The target is a ribosomal subunit interface protein from Chlorobiales.

Target sequence: MPEPFFQGISIFSREAGMTNSVTSDAVTVKVTLRHSNNHGSIEDYARNAVSGLSKFYAGALNCHVILDHQKNDHDQNKLAEITVHVPQHDFVARESAPTYEQAIENCIDVLERQLKKLKEKQRNI

Starting minibinder, the first baseline: DIRRIILLILYYYSYYRYEYYKRLYRYYRKKGDTEAAEIAFRFKRFFRGLYFMYDDELEELANQ

Folding the sequences together gives this model.
Amino acid sequence: MPEPFFQGISIFSREAGMTNSVTSDAVTVKVTLRHSNNHGSIEDYARNAVSGLSKFYAGALNCHVILDHQKNDHDQNKLAEITVHVPQHDFVARESAPTYEQAIENCIDVLERQLKKLKEKQRNI
Amino acid sequence: DIRRIILLILYYYSYYRYEYYKRLYRYYRKKGDTEAAEIAFRFKRFFRGLYFMYDDELEELANQ
């Protein structure tokens, strides 16, 4: 059986939402929203999305999500910067999109590729 | 174990669909088609959720 690259904890998991609200999230996440007076739901979204990165890296992850807004352009004016700290490596992704959710996920796609590449080196593939 | 095989099929199908919609989203993003990009984005999220769920179920089965 090949290595379980995609095993891990999902916040869409029925067990995580139903038993105790005790999450087994191995990811430390800090969210900073630079231009917002209400960031509860987008902060939760960011924490959820970034938690999924643990499926691509087997160690502890320390993540910082910075969300910002450009007021002078209606299109692509939501900014996300996500920094991921792992032992001996820092990865940074910066993306813009029409929504914060898209900007965050665009960053996740970049970081996912970088973590997969790092994981391959560590597992002698 | 038939249950494990079914979960593996669903897991890989969900992952394949997730990767497909990830590429489709990127395509429409580059094209500037924001409506099609939004639709692809929703499917991308949906199938990612499924593959995470099946991954968790496979882990639970392996721990029994």

Every structure and effect on binding described here comes from computation, not from experimental measurement.

## Candidate 1

How would you characterise the predicted impact of K44Y on the bound state?

Result: The modelled complex is destabilised. K44, on the binder's second helix, forms a salt bridge with target D109. Tyrosine has no positive charge to offer that carboxylate, which may be why the variant cannot be placed reliably on the target. K44 stays.

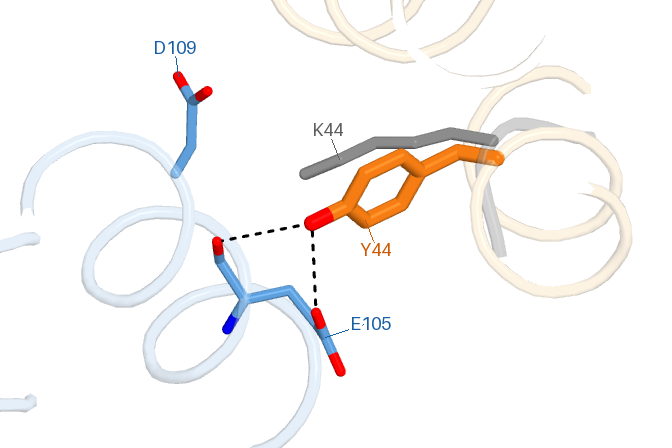
K44Y near target E105 and D109, with the old side chain in gray, the new one in orange and target residues in blue. Each close-up shows one of several predicted models, with close polar atoms joined by dashes; the discussion ignores those that don't recur across predictions.

## Candidate 2

True or false: the F52Y variant is predicted to bind less tightly than the baseline.

Result: True, its predicted binding is weaker. Binder F52, on helix 2, rests against target G52 and K55, whereas the tyrosine variant has no dependable binding position. The added hydroxyl may be costly to bury here. F52 stays.

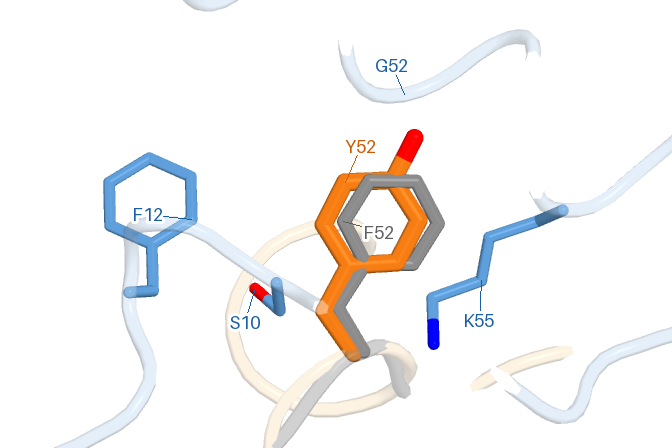
F52Y laid onto the earlier pose, with target S10, F12, G52 and K55.

## Candidate 3

How's predicted binding affected by D56G?

Result: Negatively. Binder D56, on helix 2, makes a salt bridge with target K55. Glycine removes the charge and tends to loosen helices. Either could explain why the variant's placement becomes uncertain, and D56 is kept.

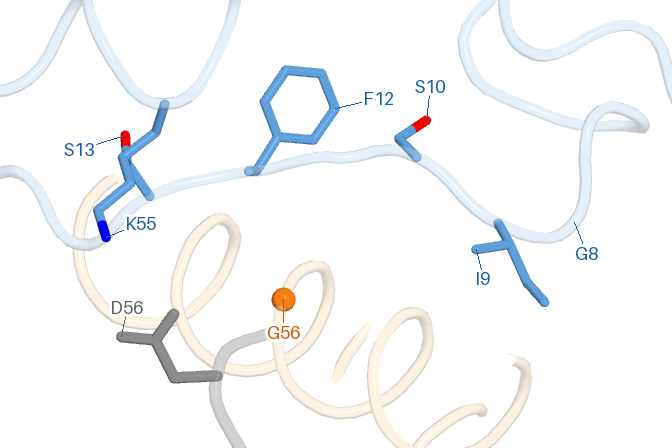
D56G with target G8, I9, S10, F12, S13 and K55.

## Candidate 4

What impact is D56H expected to have on the bound state?

Result: It is predicted to be destabilised, again without a trustworthy pose. Histidine, like glycine, cannot supply a negative charge for target K55, so the lost salt bridge is the simplest explanation for both replacements. The baseline is unchanged.

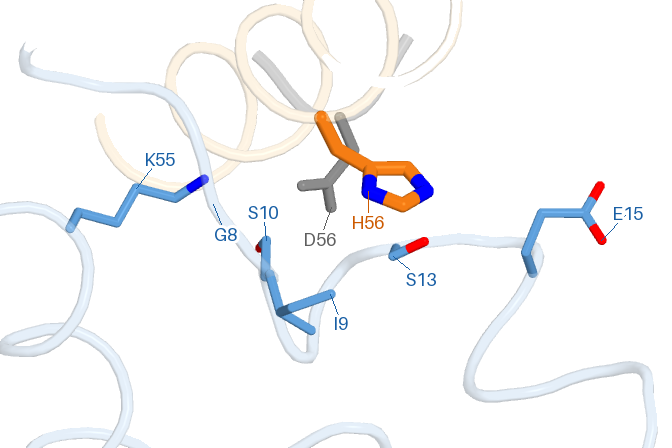
D56H laid onto the earlier pose, with target G8, I9, S10, S13, E15 and K55.

## Candidate 5

True or false: Y25F weakens predicted binding relative to the baseline.

Result: True. Binder Y25, on helix 1, lies against target Q102 and N106 and hydrogen bonds to both. Phenylalanine keeps the ring, yet the variant finds no convincing position, suggesting that these amides need the hydroxyl as a partner. Y25 stays.

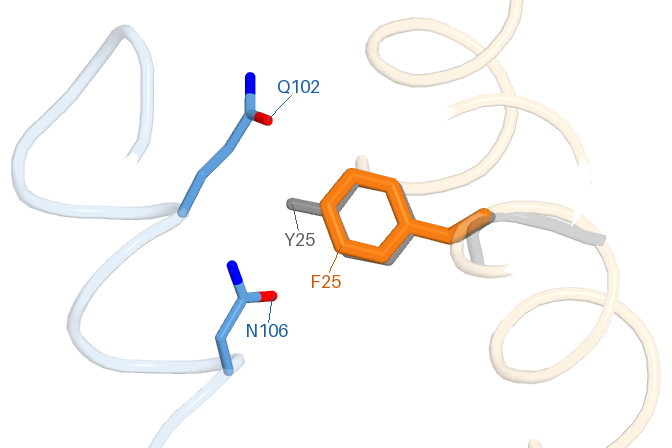
Y25F laid onto the earlier pose, with target Q102 and N106.

## Candidate 6

How's modelled binding affected by A37Q?

Result: Positively. Binder A37, on helix 2, has no lasting contact with the target. The longer glutamine reaches target P98 and hydrogen bonds to target Q102, probably supplying the gain. As the binder shifts, its T34 meets target D75 and its Y18 loses a hydrogen bond to target E112. A37Q joins the baseline.

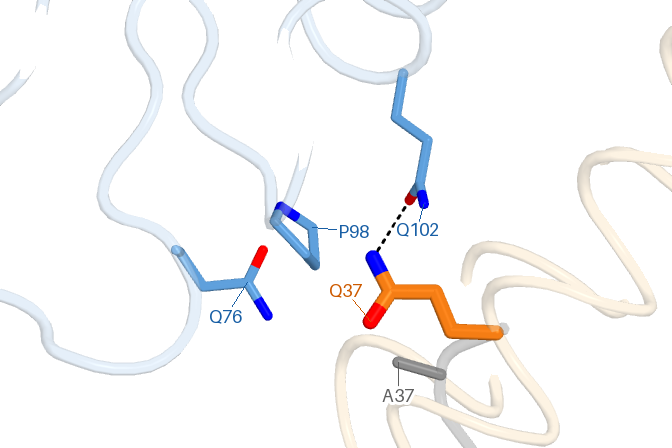
A37Q with target Q76, P98 and Q102.

## Candidate 7

How would you characterise the predicted impact of Y15L on the bound state?

Result: Its computed stability is essentially unaltered. The pose moves, but neither tyrosine nor leucine at this helix 1 position engages the target consistently. The baseline keeps Y15.

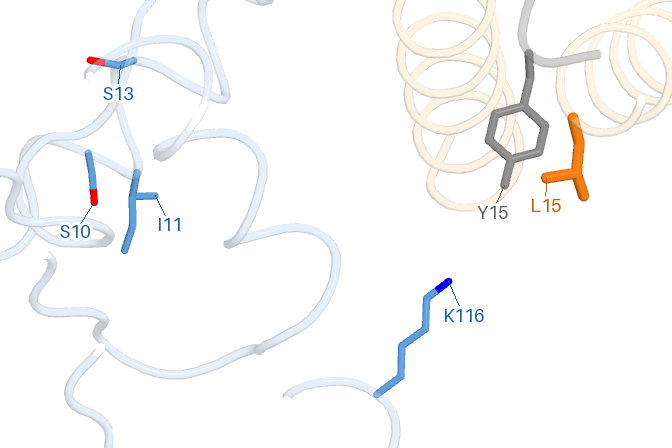
Y15L with target S10, I11, S13 and K116.

## Candidate 8

True or false: the E38K variant is expected to bind less tightly than the baseline.

Result: True. Binder E38, on helix 2, accepts a hydrogen bond from target Q102, which lysine cannot do. The binder shifts, and its T34 and Q37 leave target D75 and P98. Binder Y15 and E19 gain bonds to target K116, and binder Y18 to target E112, but these apparently do not compensate. E38 stays.

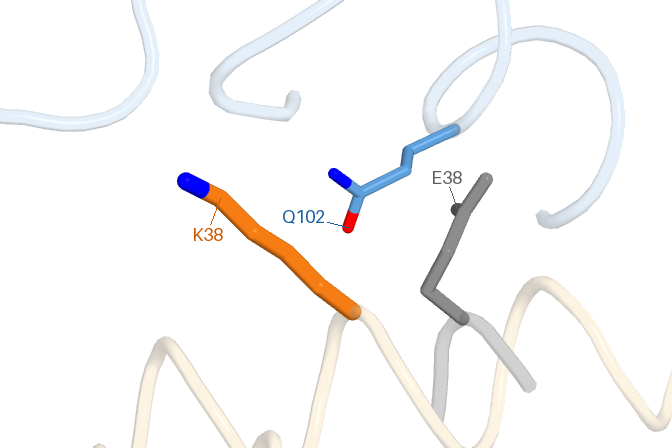
E38K with target Q102.

## Candidate 9

How's predicted binding affected by R26Y?

Result: Positively. Binder R26, on helix 1, puts a positive charge near target R113. Tyrosine removes that likely repulsion, leans on target N106 and hydrogen bonds to both it and target D109. In the adjusted pose, binder Y18 switches its hydrogen bond from target D109 to E112. R26Y is carried forward.

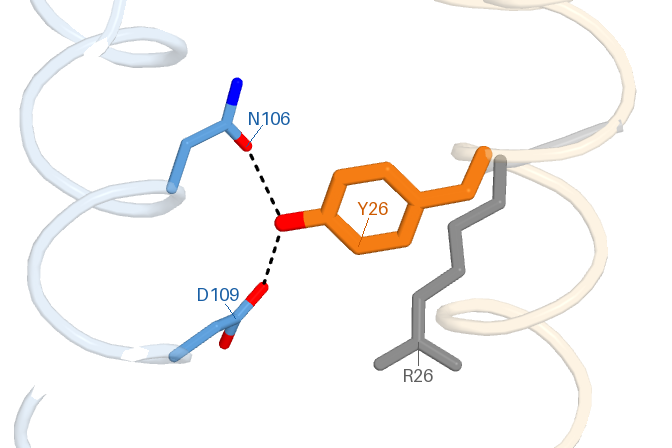
R26Y with target N106 and D109, the old binder laid onto the new pose.

## Candidate 10

What impact is Y26Q expected to have on the bound state?

Result: The modelled complex is destabilised. Glutamine only grazes target N106 and loses tyrosine's hydrogen bonds to target N106 and D109, so polarity without the ring's reach and surface seems insufficient. The pose shifts, bringing binder T34 against target P98. Y26 stays.

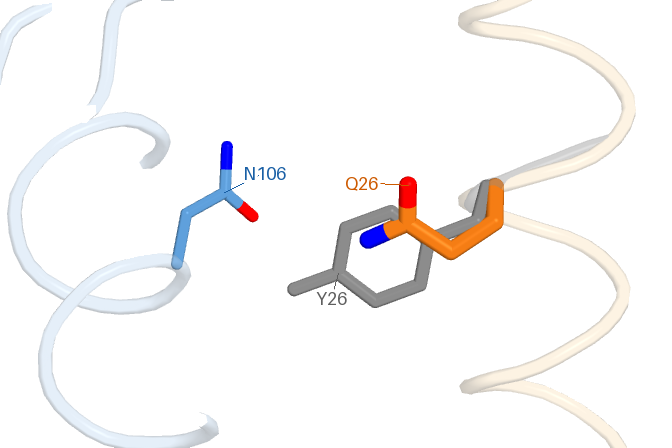
Y26Q with target N106, the old binder laid onto the new pose.

## Candidate 11

True or false: R45I weakens predicted binding relative to the baseline.

Result: False; it is predicted to bind more tightly. Binder R45, on helix 2, touches and hydrogen bonds to the target's Y45. After a shift in pose, isoleucine sits against target E105 instead. A compact nonpolar group may suit that glutamate's carbon stem and has less flexibility to lose on binding. R45I joins the baseline.

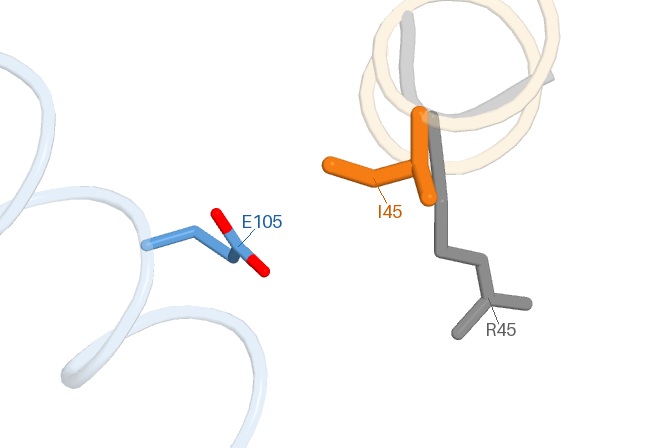
R45I with target E105, the old binder laid onto the new pose.

## Candidate 12

How's computed binding affected by Y27R?

Result: It isn't, really. Binder Y27, on helix 1, touches target E3, while arginine finds no steady partner in the shifted pose. That contact near the target's N-terminus seems to contribute little. Y27 stays.

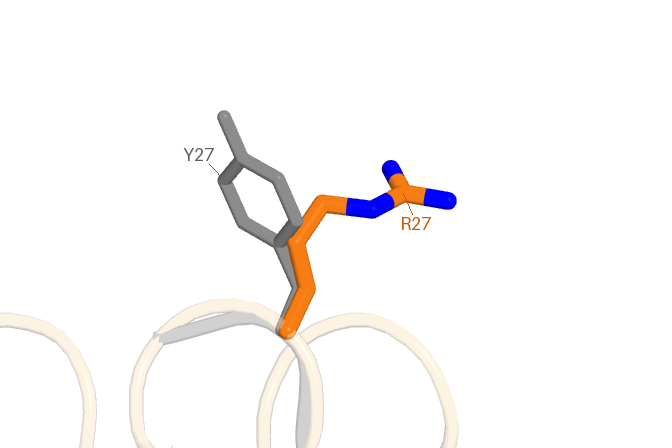
Y27R, the old binder laid onto the new pose, with no target residue close enough to draw.

## Candidate 13

How would you characterise the predicted impact of D55N on the bound state?

Result: It is destabilised in the model. Binder D55, on helix 2, forms a salt bridge with target K55. Asparagine is similar in size but neutral and loses the contact, which points to charge as the useful feature. As the pose moves, binder Q37 gains a hydrogen bond to target Q76, and binder Y26 no longer rests against target D109. D55 stays.

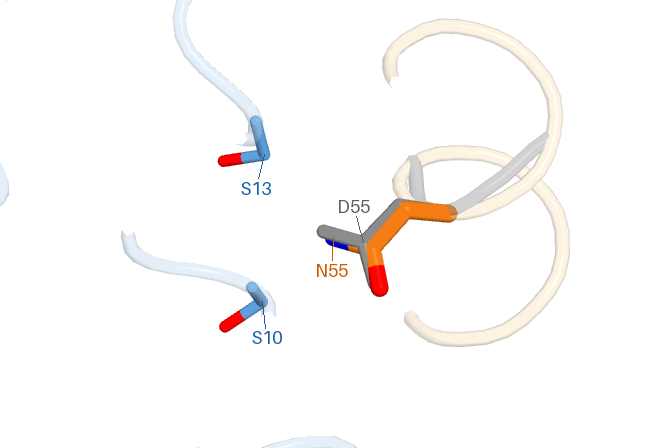
D55N with target S10 and S13, the old binder laid onto the new pose.

## Candidate 14

True or false: the A40I variant is predicted to bind less tightly than the baseline.

Result: False; predicted binding is roughly equal. Despite a change in pose, neither alanine nor the bulkier isoleucine keeps up a target contact from this helix 2 position. A40 stays.

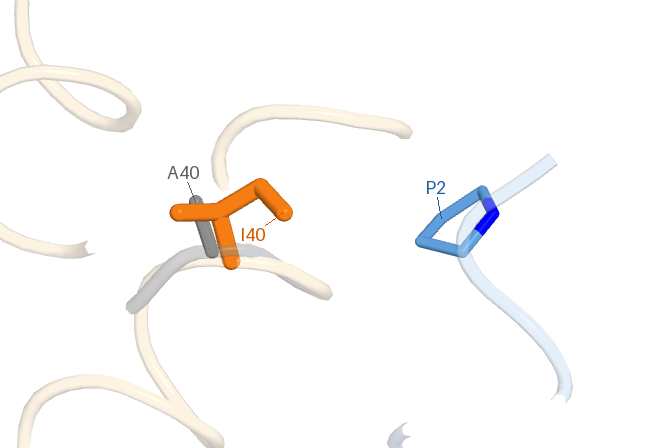
A40I with target P2, the old binder laid onto the new pose.

## Candidate 15

How's predicted binding affected by Y26K?

Result: Negatively, by a large margin. Lysine gives up tyrosine's close fit and hydrogen bonds with target N106 and D109, and the shifted pose puts its positive charge near target R113. Added repulsion plausibly explains why the drop is steeper than with neutral glutamine. Y26 stays.

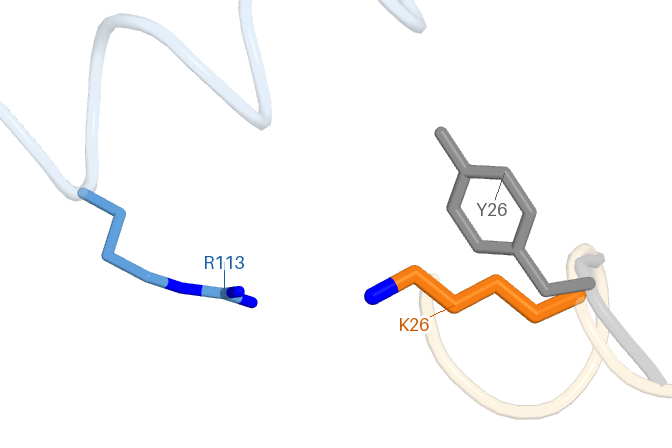
Y26K with target R113, the old binder laid onto the new pose.

## Candidate 16

What impact is T34L expected to have on the bound state?

Result: Its predicted stability is about the same. The pose shifts, but threonine and leucine both meet target D75 from helix 2, so the contact seems not to require a hydroxyl. The baseline keeps T34.

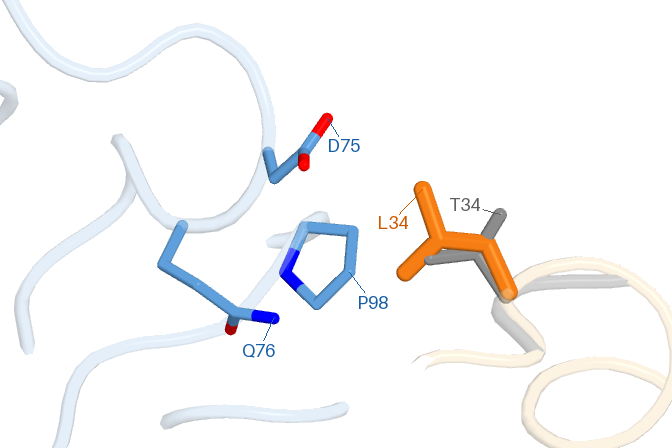
T34L with target D75, Q76 and P98, the old binder laid onto the new pose.

## Candidate 17

True or false: F52R weakens predicted binding relative to the baseline.

Result: False; modelled binding is tighter. In the baseline, binder F52 lies against target K55 and F56. Arginine keeps the F56 contact and adds a salt bridge with target E112, apparently satisfying an aromatic and an acidic neighbour at once.

The pose also shifts. Binder Y18 trades its hydrogen bond to target E112 for a bond and close contact with target D109, and binder E19 escapes the like charge of target E112. Binder K22 leaves target D109 and comes near the positive target R113. F52R is carried forward.

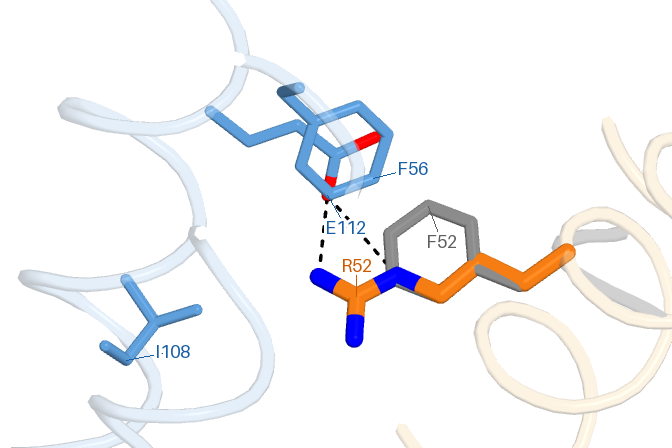
F52R with target F56, I108 and E112, the old binder laid onto the new pose.

## Candidate 18

How's modelled binding affected by Y12V?

Result: Hardly at all. Neither side chain at this helix 1 position has a lasting target contact. A shift takes binder K22 away from target R113 without evident benefit. Y12 stays.

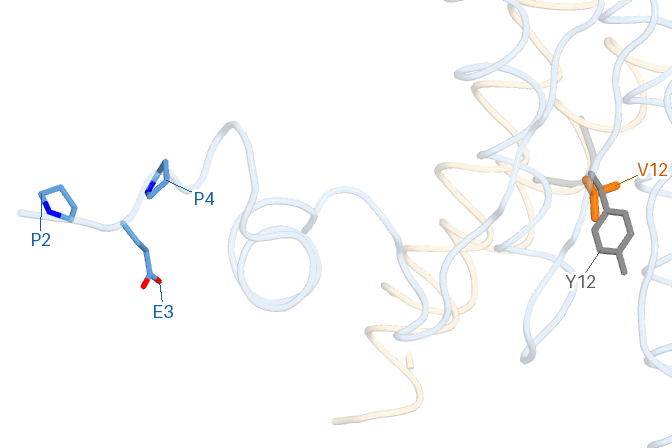
Y12V with target P2, E3 and P4.

## Candidate 19

How would you characterise the predicted impact of R52K on the bound state?

Result: The modelled complex is greatly destabilised. Lysine preserves the salt bridge with target E112 but loses contact with target F56, suggesting that arginine's broad, flat end matters beyond its charge.

As the binder moves, its Y18 no longer rests on target D109, and its R29 and R48 lose hydrogen bonds to target Q76 and the target E105 backbone, respectively. New contacts from binder Y25, Q37 and E38 to target Q102 seem unable to compensate. R52 stays.

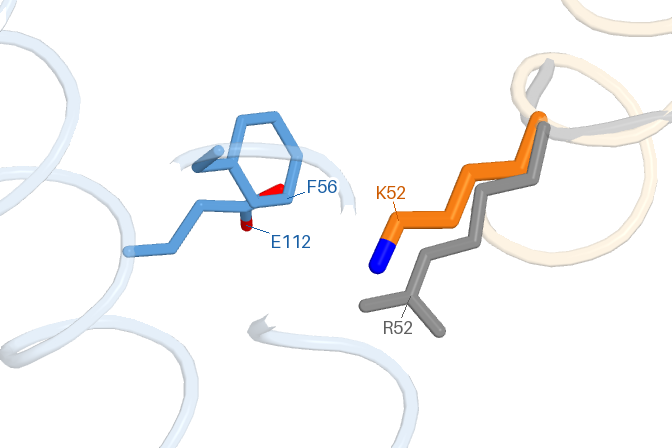
R52K with target F56 and E112, the old binder laid onto the new pose.

## What the predictions favor

The best design carries R26Y/A37Q/R45I/F52R and is predicted to bind far better than the start, with a confidently modelled interface.

Final sequence: DIRRIILLILYYYSYYRYEYYKRLYYYYRKKGDTEAQEIAFRFKIFFRGLYRMYDDELEELANQ

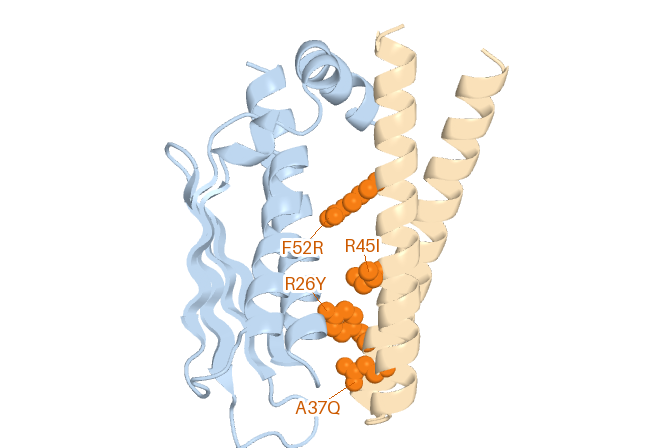
The final complex, with the target in pale blue, the binder in pale orange and the R26Y/A37Q/R45I/F52R side chains as orange spheres.

On binder helix 1, the predictions favor tyrosines that offer both a ring and a hydroxyl: Y25 for target Q102 and N106, and Y18, which no candidate varies, for target D109. Tyrosine is also the best residue tried at position 26, although its earlier contacts are not evident in the final model. Binder R29, also unvaried, hydrogen bonds to target Q76 and S96.

On helix 2, they favor glutamine at 37 to reach target P98 and nearby amides, glutamate over lysine at 38, and isoleucine at 45, which joins binder F41 against target E105. Positive binder residues K44, R48 and R52 face the target's acidic E105, D109 and E112, with arginine at 52 also covering target F56. Aspartates are preferred at 55 and 56, though only D56 shows a salt bridge with target K55 in the final model.

The replacements tried at binder positions 12, 15, 27, 34 and 40 make little predicted difference. The predictions disfavor a positive charge at 26 beside target R113, removal of the charges at 44, 55 or 56, and seemingly conservative replacements that keep only part of a side chain's role, such as Y25F and R52K.